The target is a C40 family peptidase from Clostridium, or possibly a single domain of that protein.

Target sequence: MTSDNIIAYASGFLGTRYVWGGTSPDPGFDCSGFVQYVYEHFGVHIGRTTYDQIKDGTEVSLDKLKPGDLVFFGTKQDPHHVGMYIGFGAYIHAPHTGDFIKVSPLNRSDYLTARRVM

The binding site had a helical side, including Asp4, Asn5, Ile7, Ala8, Tyr9, Ser11 and Gly12, and a largely hydrophobic stretch of strands, including Ile86, Ala90, Ile92, Val103, Ser104 and Pro105. Loops contributed Leu14 and Phe88. The starting design, a 92-residue minibinder, met this surface mainly with its first two helices.

Starting design: DDDEDITKKLKKRFKEIKKSHFRRVDAAMENFKDKDEKIRSVKKITLFFTQVLYIFFDSMDPDRKRRFAAKFKRVLKKIKKYAKKIIKKLKD

In silico complex, binder last:
């Protein structure tokens, strides 16, 4: 299992619907459900919610970020969003209701921290 | 000197982008059994790396754009050619 395999698998879900509380490609994923599903495929178990996932693995500073690392947004009191870093300043995520799994630039002002679970 | 160091870093970055594309296309073949899923994944991976190449090249000043234009075009052709090769094999 490599970061290339994890990210290629995650990329297969581009365009899948965001569904609040979703944990599977049908009917769709929420943000934490998506990254959980991807890592579960490779035998890596992480929590269900962003509040759990922000405690999983090892904390990674922004300058040491590697493809596959989970990236979190919000505040320490409310880590409300998570995605997976895919390299080159971008991450893949299930963004919100009414949208689909997509790639976004890692330039949000509410960037909080990163975790390495693999 | 500083320009030589920057030139080395830029050449290395083109190589890294290309190699990452090849590795992730290959990984898609391992991850999926269904032909249509493989093709969809290869296309989406290739689109992402095309965008990365354009962003990287467009960030260069005009003199460096002139110096690296051939390298940019070559790398873009290589990732598209590799993707087309893989998709053709999947359809055969």
């Amino acid at each position: 299992m490599t970061s290339d395999n994890i990210i290629a698998y995650a990329s297969g879900f581009l365009g899948t619907r965001y569904v609040w509380g979703g944990t599977s490609p049908d009917p769709g994923f929420d943000c934490s459900g998506f990254v959980q599903y991807v890592y579960e495929h490779f035998g890596v178990h992480i929590g269900r919610t962003t509040y759990d996932q922000i405690k999983d693995g090892t904390e990674v500073s922004l300058d040491k970020l590697k493809p596959g690392d989970l990236v979190f947004f919000g505040t320490k009191q409310d880590p409300h969003h998570v995605g997976m870093y895919i390299g080159f300043g971008a991450y893949i995520h299930a963004p919100h209701t009414g949208d689909f799994i997509k790639v976004s630039p890692l330039n949000r002002s509410d960037y909080l921290t990163a975790r390495r679970v693999m | 000197d500083d320009d030589e160091d920057i030139t080395k870093k830029l050449k290395k970055r083109f190589k890294e982008i290309k190699k990452s594309h090849f590795r992730r296309v290959d990984a898609a073949m391992e991850n999926f059994k269904d032909k249509d899923e493989k093709i969809r994944s290869v296309k989406k991976i290739t689109l992402f790396f095309t965008q990365v190449l354009y962003i990287f090249f467009d960030s260069m000043d005009p003199d460096r754009k002139r110096r690296f234009a051939a390298k940019f075009k070559r790398v873009l052709k290589k990732i598209k050619k590799y993707a087309k090769k893989i998709i053709k094999k999947l359809k055969d």

All structures and outcomes described here came from computation, not from experiments. Each variant carried one edit to the binder and was compared with the parent sequence, the best design up to that point.

## Arg40Tyr

The first edit was Arg40Tyr, in the binder's second helix, where the arginine only grazed the target's Gly12. The variant showed a large loss in predicted affinity and was set aside.

The model could not place it reliably on the target. So faint an original contact does not explain the loss, though a rigid aromatic ring may have fitted less easily than a flexible, charged chain.

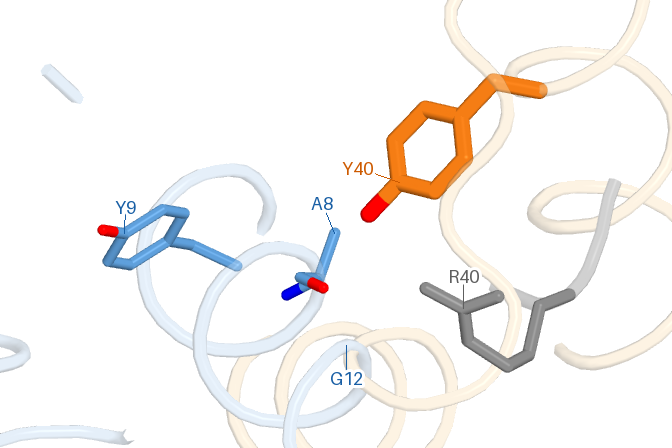
Arg40Tyr laid onto the parent's pose near the target's Ala8, Tyr9 and Gly12, with the old side chain in gray, the new one in orange and target residues in blue. Only one of the repeated predictions is pictured each time, with dashes for its possible hydrogen bonds; only those that persist from model to model count as bonds in the text.

## Phe32Met

Phe32, in the loop after the binder's first helix, rested against the target's Tyr9. With Phe32Met, predicted affinity worsened, and the phenylalanine stayed.

Methionine found no lasting partner. Other contacts shifted, with binder Arg24 gaining the target's Ala8 but losing its hydrogen bond to the Ile86 backbone. The aromatic pairing with Tyr9 probably steadied this edge better than a flexible side chain could.

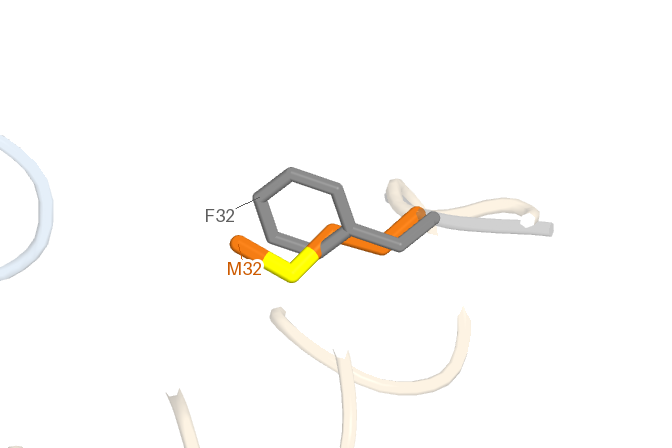
Phe32Met, with the old binder laid onto the new pose and no target residue near enough to be drawn.

## Glu30Tyr

Glu30Tyr replaced a first-helix glutamate that hydrogen-bonded to the target's Asn5. The substitution reduced predicted affinity and was not kept.

No dependable binding pose emerged. A carboxylate readily accepts a hydrogen bond from an asparagine amide, and tyrosine's hydroxyl, at the far end of a ring, was probably poorly placed to take over.

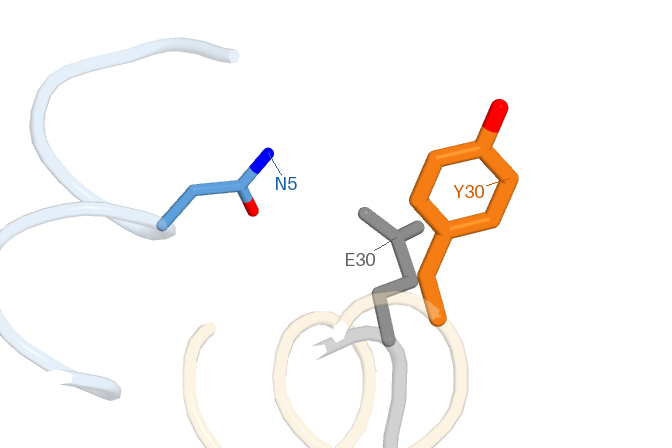
Glu30Tyr beside the target's Asn5.

## Arg23Lys

Arg23, also in the binder's first helix, lay against the target's Asp4 and formed a salt bridge with it. Per the model, Arg23Lys probably lowered affinity, so the parent sequence stood.

Lysine still touched Asp4, but the salt bridge disappeared, as did the contact between binder Ala27 and Asp4. Positive charge alone seemed insufficient: arginine's longer reach and broad guanidinium group likely suited this carboxylate better.

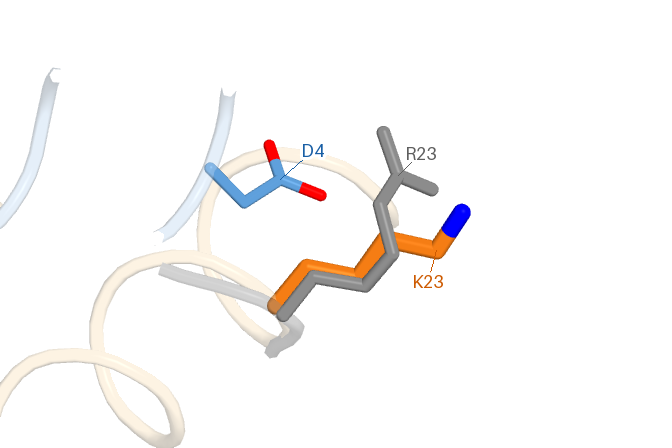
Arg23Lys beside the target's Asp4.

## Ala27Gln

Ala27Gln changed the first-helix residue that sat against the target's Asp4 and Asn5. The variant came out with a large loss in computed affinity and was dropped.

Its position on the target was uncertain. Alanine fits where two helices approach closely, and the longer, polar glutamine may have been hard to accommodate there.

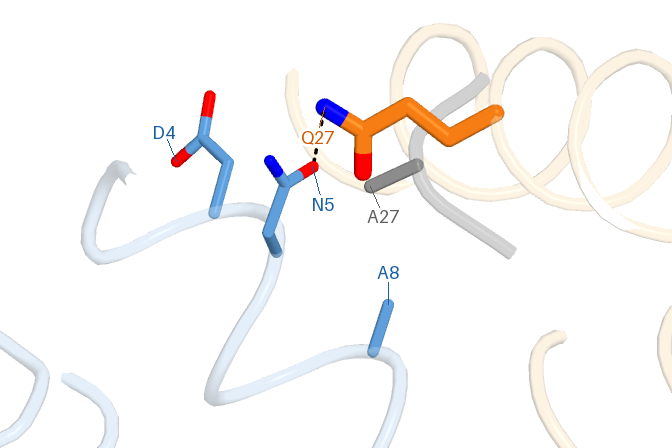
Ala27Gln with the target's Asp4, Asn5 and Ala8.

## Ala27Ser

Ala27Ser added just a hydroxyl to the same alanine beside the target's Asp4 and Asn5. Predicted affinity worsened sharply, and this edit was dropped too.

Again the model settled on no convincing pose. Serine is small, so bulk alone was unlikely to explain both results. The position may have needed a group both small and nonpolar, and alanine also favors a helix more than serine does.

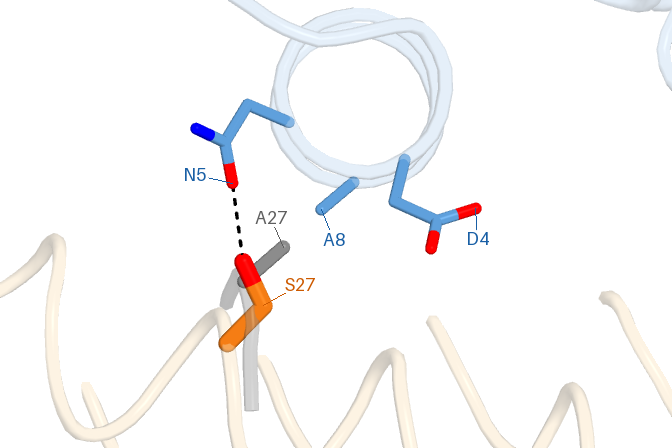
Ala27Ser with the target's Asp4, Asn5 and Ala8.

## Arg23Asp

Arg23Asp reversed the charge of the binder residue that paired with the target's Asp4. The substitution greatly reduced predicted affinity and was discarded.

The complex could not be modelled with confidence. Aspartate would remove the salt bridge and set two negative charges near each other, which plausibly made it more costly than lysine.

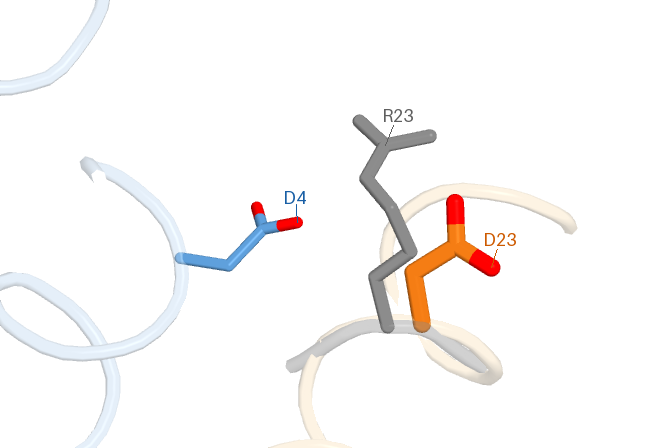
Arg23Asp beside the target's Asp4.

## Ala28Pro

Ala28, in the binder's first helix, only brushed the target's Ala8. According to the model, Ala28Pro probably lowered affinity by a wide margin, leaving the parent sequence unchanged.

No reliable pose was found. Proline lacks the backbone NH needed for helical hydrogen bonding, so it may have distorted the segment that presented binder Ala27, Glu30 and Asn31 to the target's Asn5.

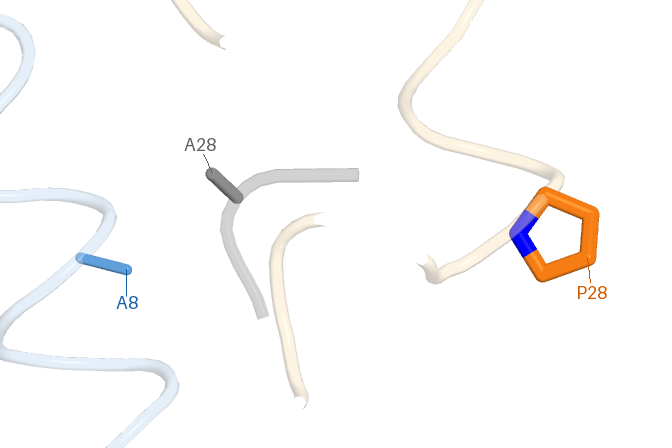
Ala28Pro laid onto the parent's pose near the target's Ala8.

## Ser20Arg

Ser20Arg altered a first-helix serine that lay against the target's Phe88. The prediction for this variant was a large loss in affinity, and the serine was retained.

The model gave no trustworthy placement. Binder Arg13, Ile17, Phe49 and Val52 also gathered around Phe88, so there may have been little room for another long, charged side chain.

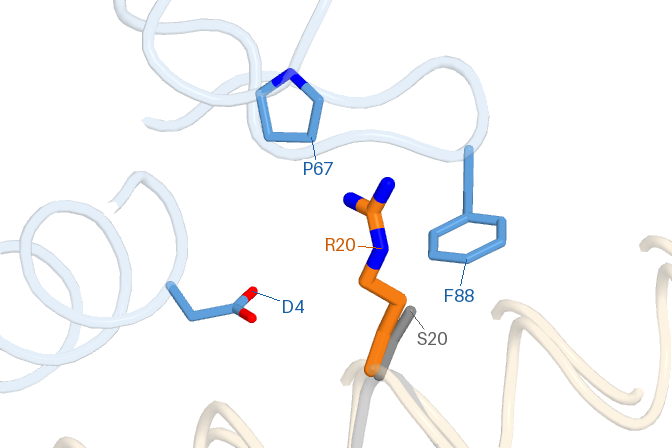
Ser20Arg with the target's Asp4, Pro67 and Phe88.

## Phe48Leu

Phe48, in the binder's second helix, pressed against the target's Ile86, Ala90 and Val103. With Phe48Leu, predicted affinity improved greatly, and the variant became the parent sequence.

Leucine kept Ile86 and Val103 and exchanged Ala90 for Ser11, which binder Lys44 now touched as well. A smaller aliphatic side chain probably let the helix settle more comfortably against this hydrophobic patch.

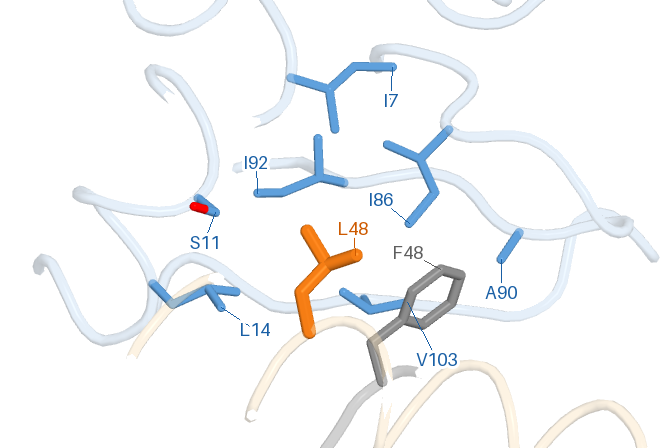
Phe48Leu among the target's Ile7, Ser11, Leu14, Ile86, Ala90, Ile92 and Val103.

## Ile55Val

In the new parent sequence, second-helix Ile55 lay across the target's Val103, Ser104 and Pro105. Ile55Val shortened it by one carbon. The substitution strongly reduced predicted affinity and was not adopted.

Valine reached only Pro105. Binder Leu48 picked up the target's Leu14, but binder Ala27, Glu30 and Asn31 each lost a hydrogen bond to Asn5. Isoleucine's extra reach may have helped hold the whole binder in position.

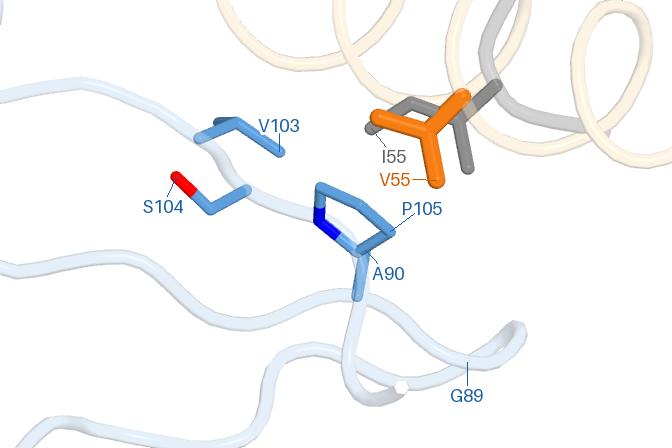
Ile55Val with the target's Gly89, Ala90, Val103, Ser104 and Pro105.

## Lys44His

Lys44, in the binder's second helix, ran along the target's Ser11 and Gly12 and hydrogen-bonded to the Leu14 backbone. The model indicated that Lys44His probably lowered affinity a great deal, so lysine stayed.

Histidine still touched Ser11 and Gly12 but lost the backbone bond, probably because it was too short. As with Ile55Val, binder Leu48 gained Leu14 while hydrogen bonds to Asn5 gave way, suggesting a shift across the interface.

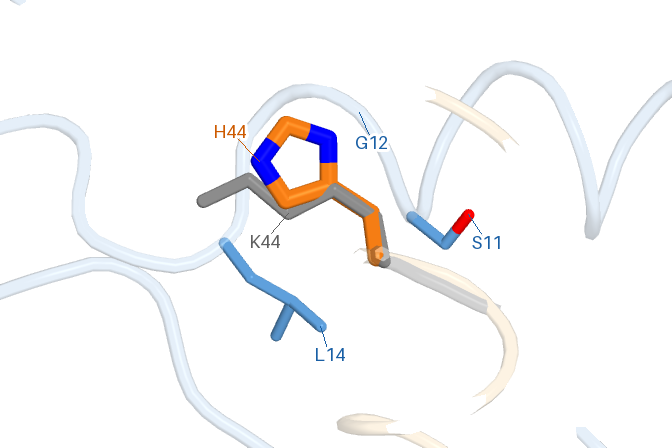
Lys44His with the target's Ser11, Gly12 and Leu14.

## Ala27Ile

Binder Ala27 still touched the target's Asp4 and Asn5, and its backbone now hydrogen-bonded to Asn5. Variant Ala27Ile showed a large loss in modelled affinity and was set aside.

Isoleucine contacted only Asp4. Binder Glu30 and Asn31 lost hydrogen bonds to Asn5, and Arg24 lost its bond to the target's Ile86 backbone. The branched side chain probably held the helices apart, consistent with a position needing something small as well as nonpolar.

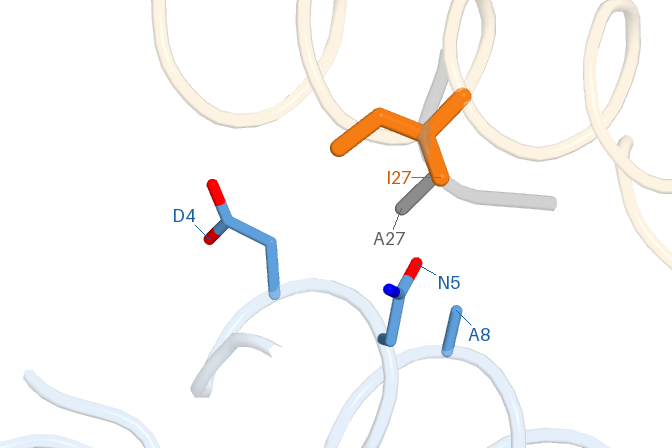
Ala27Ile with the target's Asp4, Asn5 and Ala8.

## Leu48Val

Leu48Val trimmed the second-helix residue that touched the target's Ser11, Ile86 and Val103. Predicted affinity improved, and this variant took over as the parent sequence.

Valine kept Ser11 and Val103 and traded Ile86 for Leu14. Binder Lys44 let go of Ser11, and Ile55 of Val103, so the gain did not obviously come from added contact. The progression from phenylalanine to leucine to valine suggested that a compact hydrophobic group fitted this spot best.

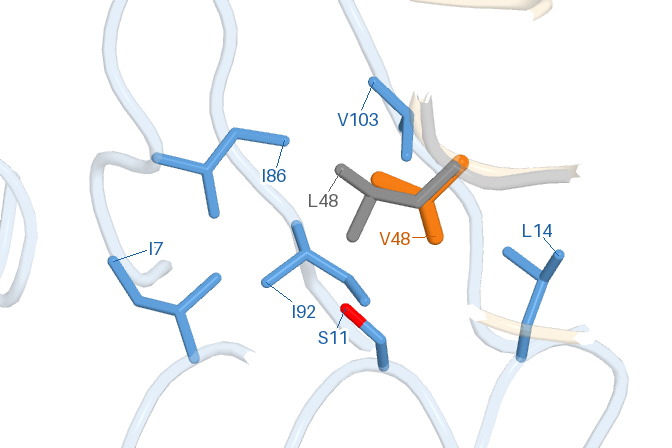
Leu48Val among the target's Ile7, Ser11, Leu14, Ile86, Ile92 and Val103.

## Ile45Tyr

Ile45Tyr replaced a second-helix isoleucine that rested on the target's Ala8. The substitution markedly reduced predicted affinity and was not carried forward.

Tyrosine touched Ser11 instead. Binder Phe49 gained contact with the target's Phe88, while Arg40 lost a hydrogen bond that it made to the Gly12 backbone in the parent sequence. The ring was probably too large for the space over Ala8.

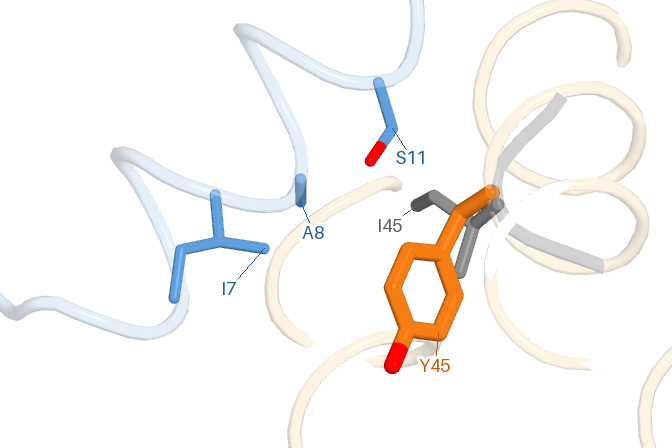
Ile45Tyr with the target's Ile7, Ala8 and Ser11.

## Ser59Gln

Ser59, farther along the binder's second helix, had no consistent contact with the target. Per the model, Ser59Gln probably left affinity about the same, and the parent sequence was kept.

Glutamine just skimmed the target's Pro105. A glancing contact at the rim apparently added little.

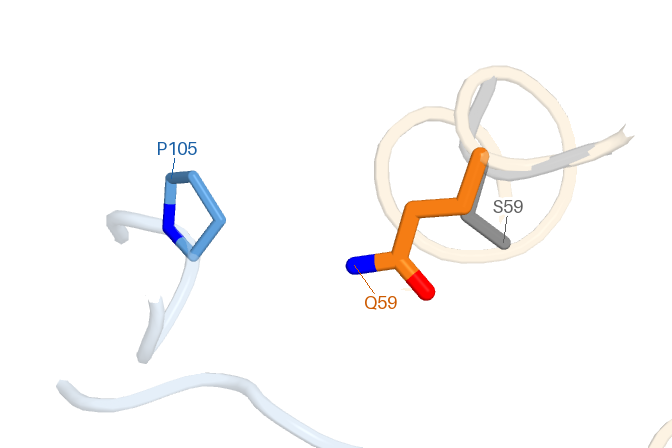
Ser59Gln near the target's Pro105.

## The resulting design

The best design overall differed from the start only by Phe48Val, reached through Phe48Leu and then Leu48Val. Its predicted affinity was far higher than the starting design's, and its interface was modelled with confidence.

Final design: DDDEDITKKLKKRFKEIKKSHFRRVDAAMENFKDKDEKIRSVKKITLVFTQVLYIFFDSMDPDRKRRFAAKFKRVLKKIKKYAKKIIKKLKD

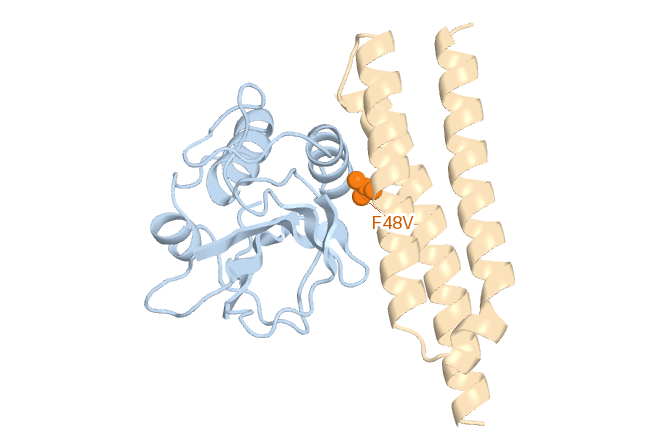
The final complex, with the target in pale blue, the binder in pale orange and the changed side chain, Val48, as orange spheres.

## What this target wants

The predictions favored a compact hydrophobic residue at binder position 48, facing the target's Ser11, Leu14 and Val103. Smaller was not better everywhere: position 55 preferred isoleucine to valine for reaching the target's Ser104 and Pro105. Isoleucine also suited position 45 over the target's Ala8, and phenylalanine suited position 32 against Tyr9. Around the target's Phe88, the binder kept Arg13, Glu16, Ile17, Val52 and a small Ser20.

On the polar side, the modelled interface relied on binder Arg23 and Arg24 pairing with the target's Asp4, and on Glu30 and Asn31 bonding to Asn5, with alanine at 27 allowing a close approach. The long side chains of binder Arg40 and Lys44 reached the target's backbone at Gly12 and Leu14. The predictions argued against added bulk at binder positions 20, 27 and 45, a polar group at 27, rings at 30, 40, 44 and 48, proline at 28, and negative charge opposite the target's Asp4.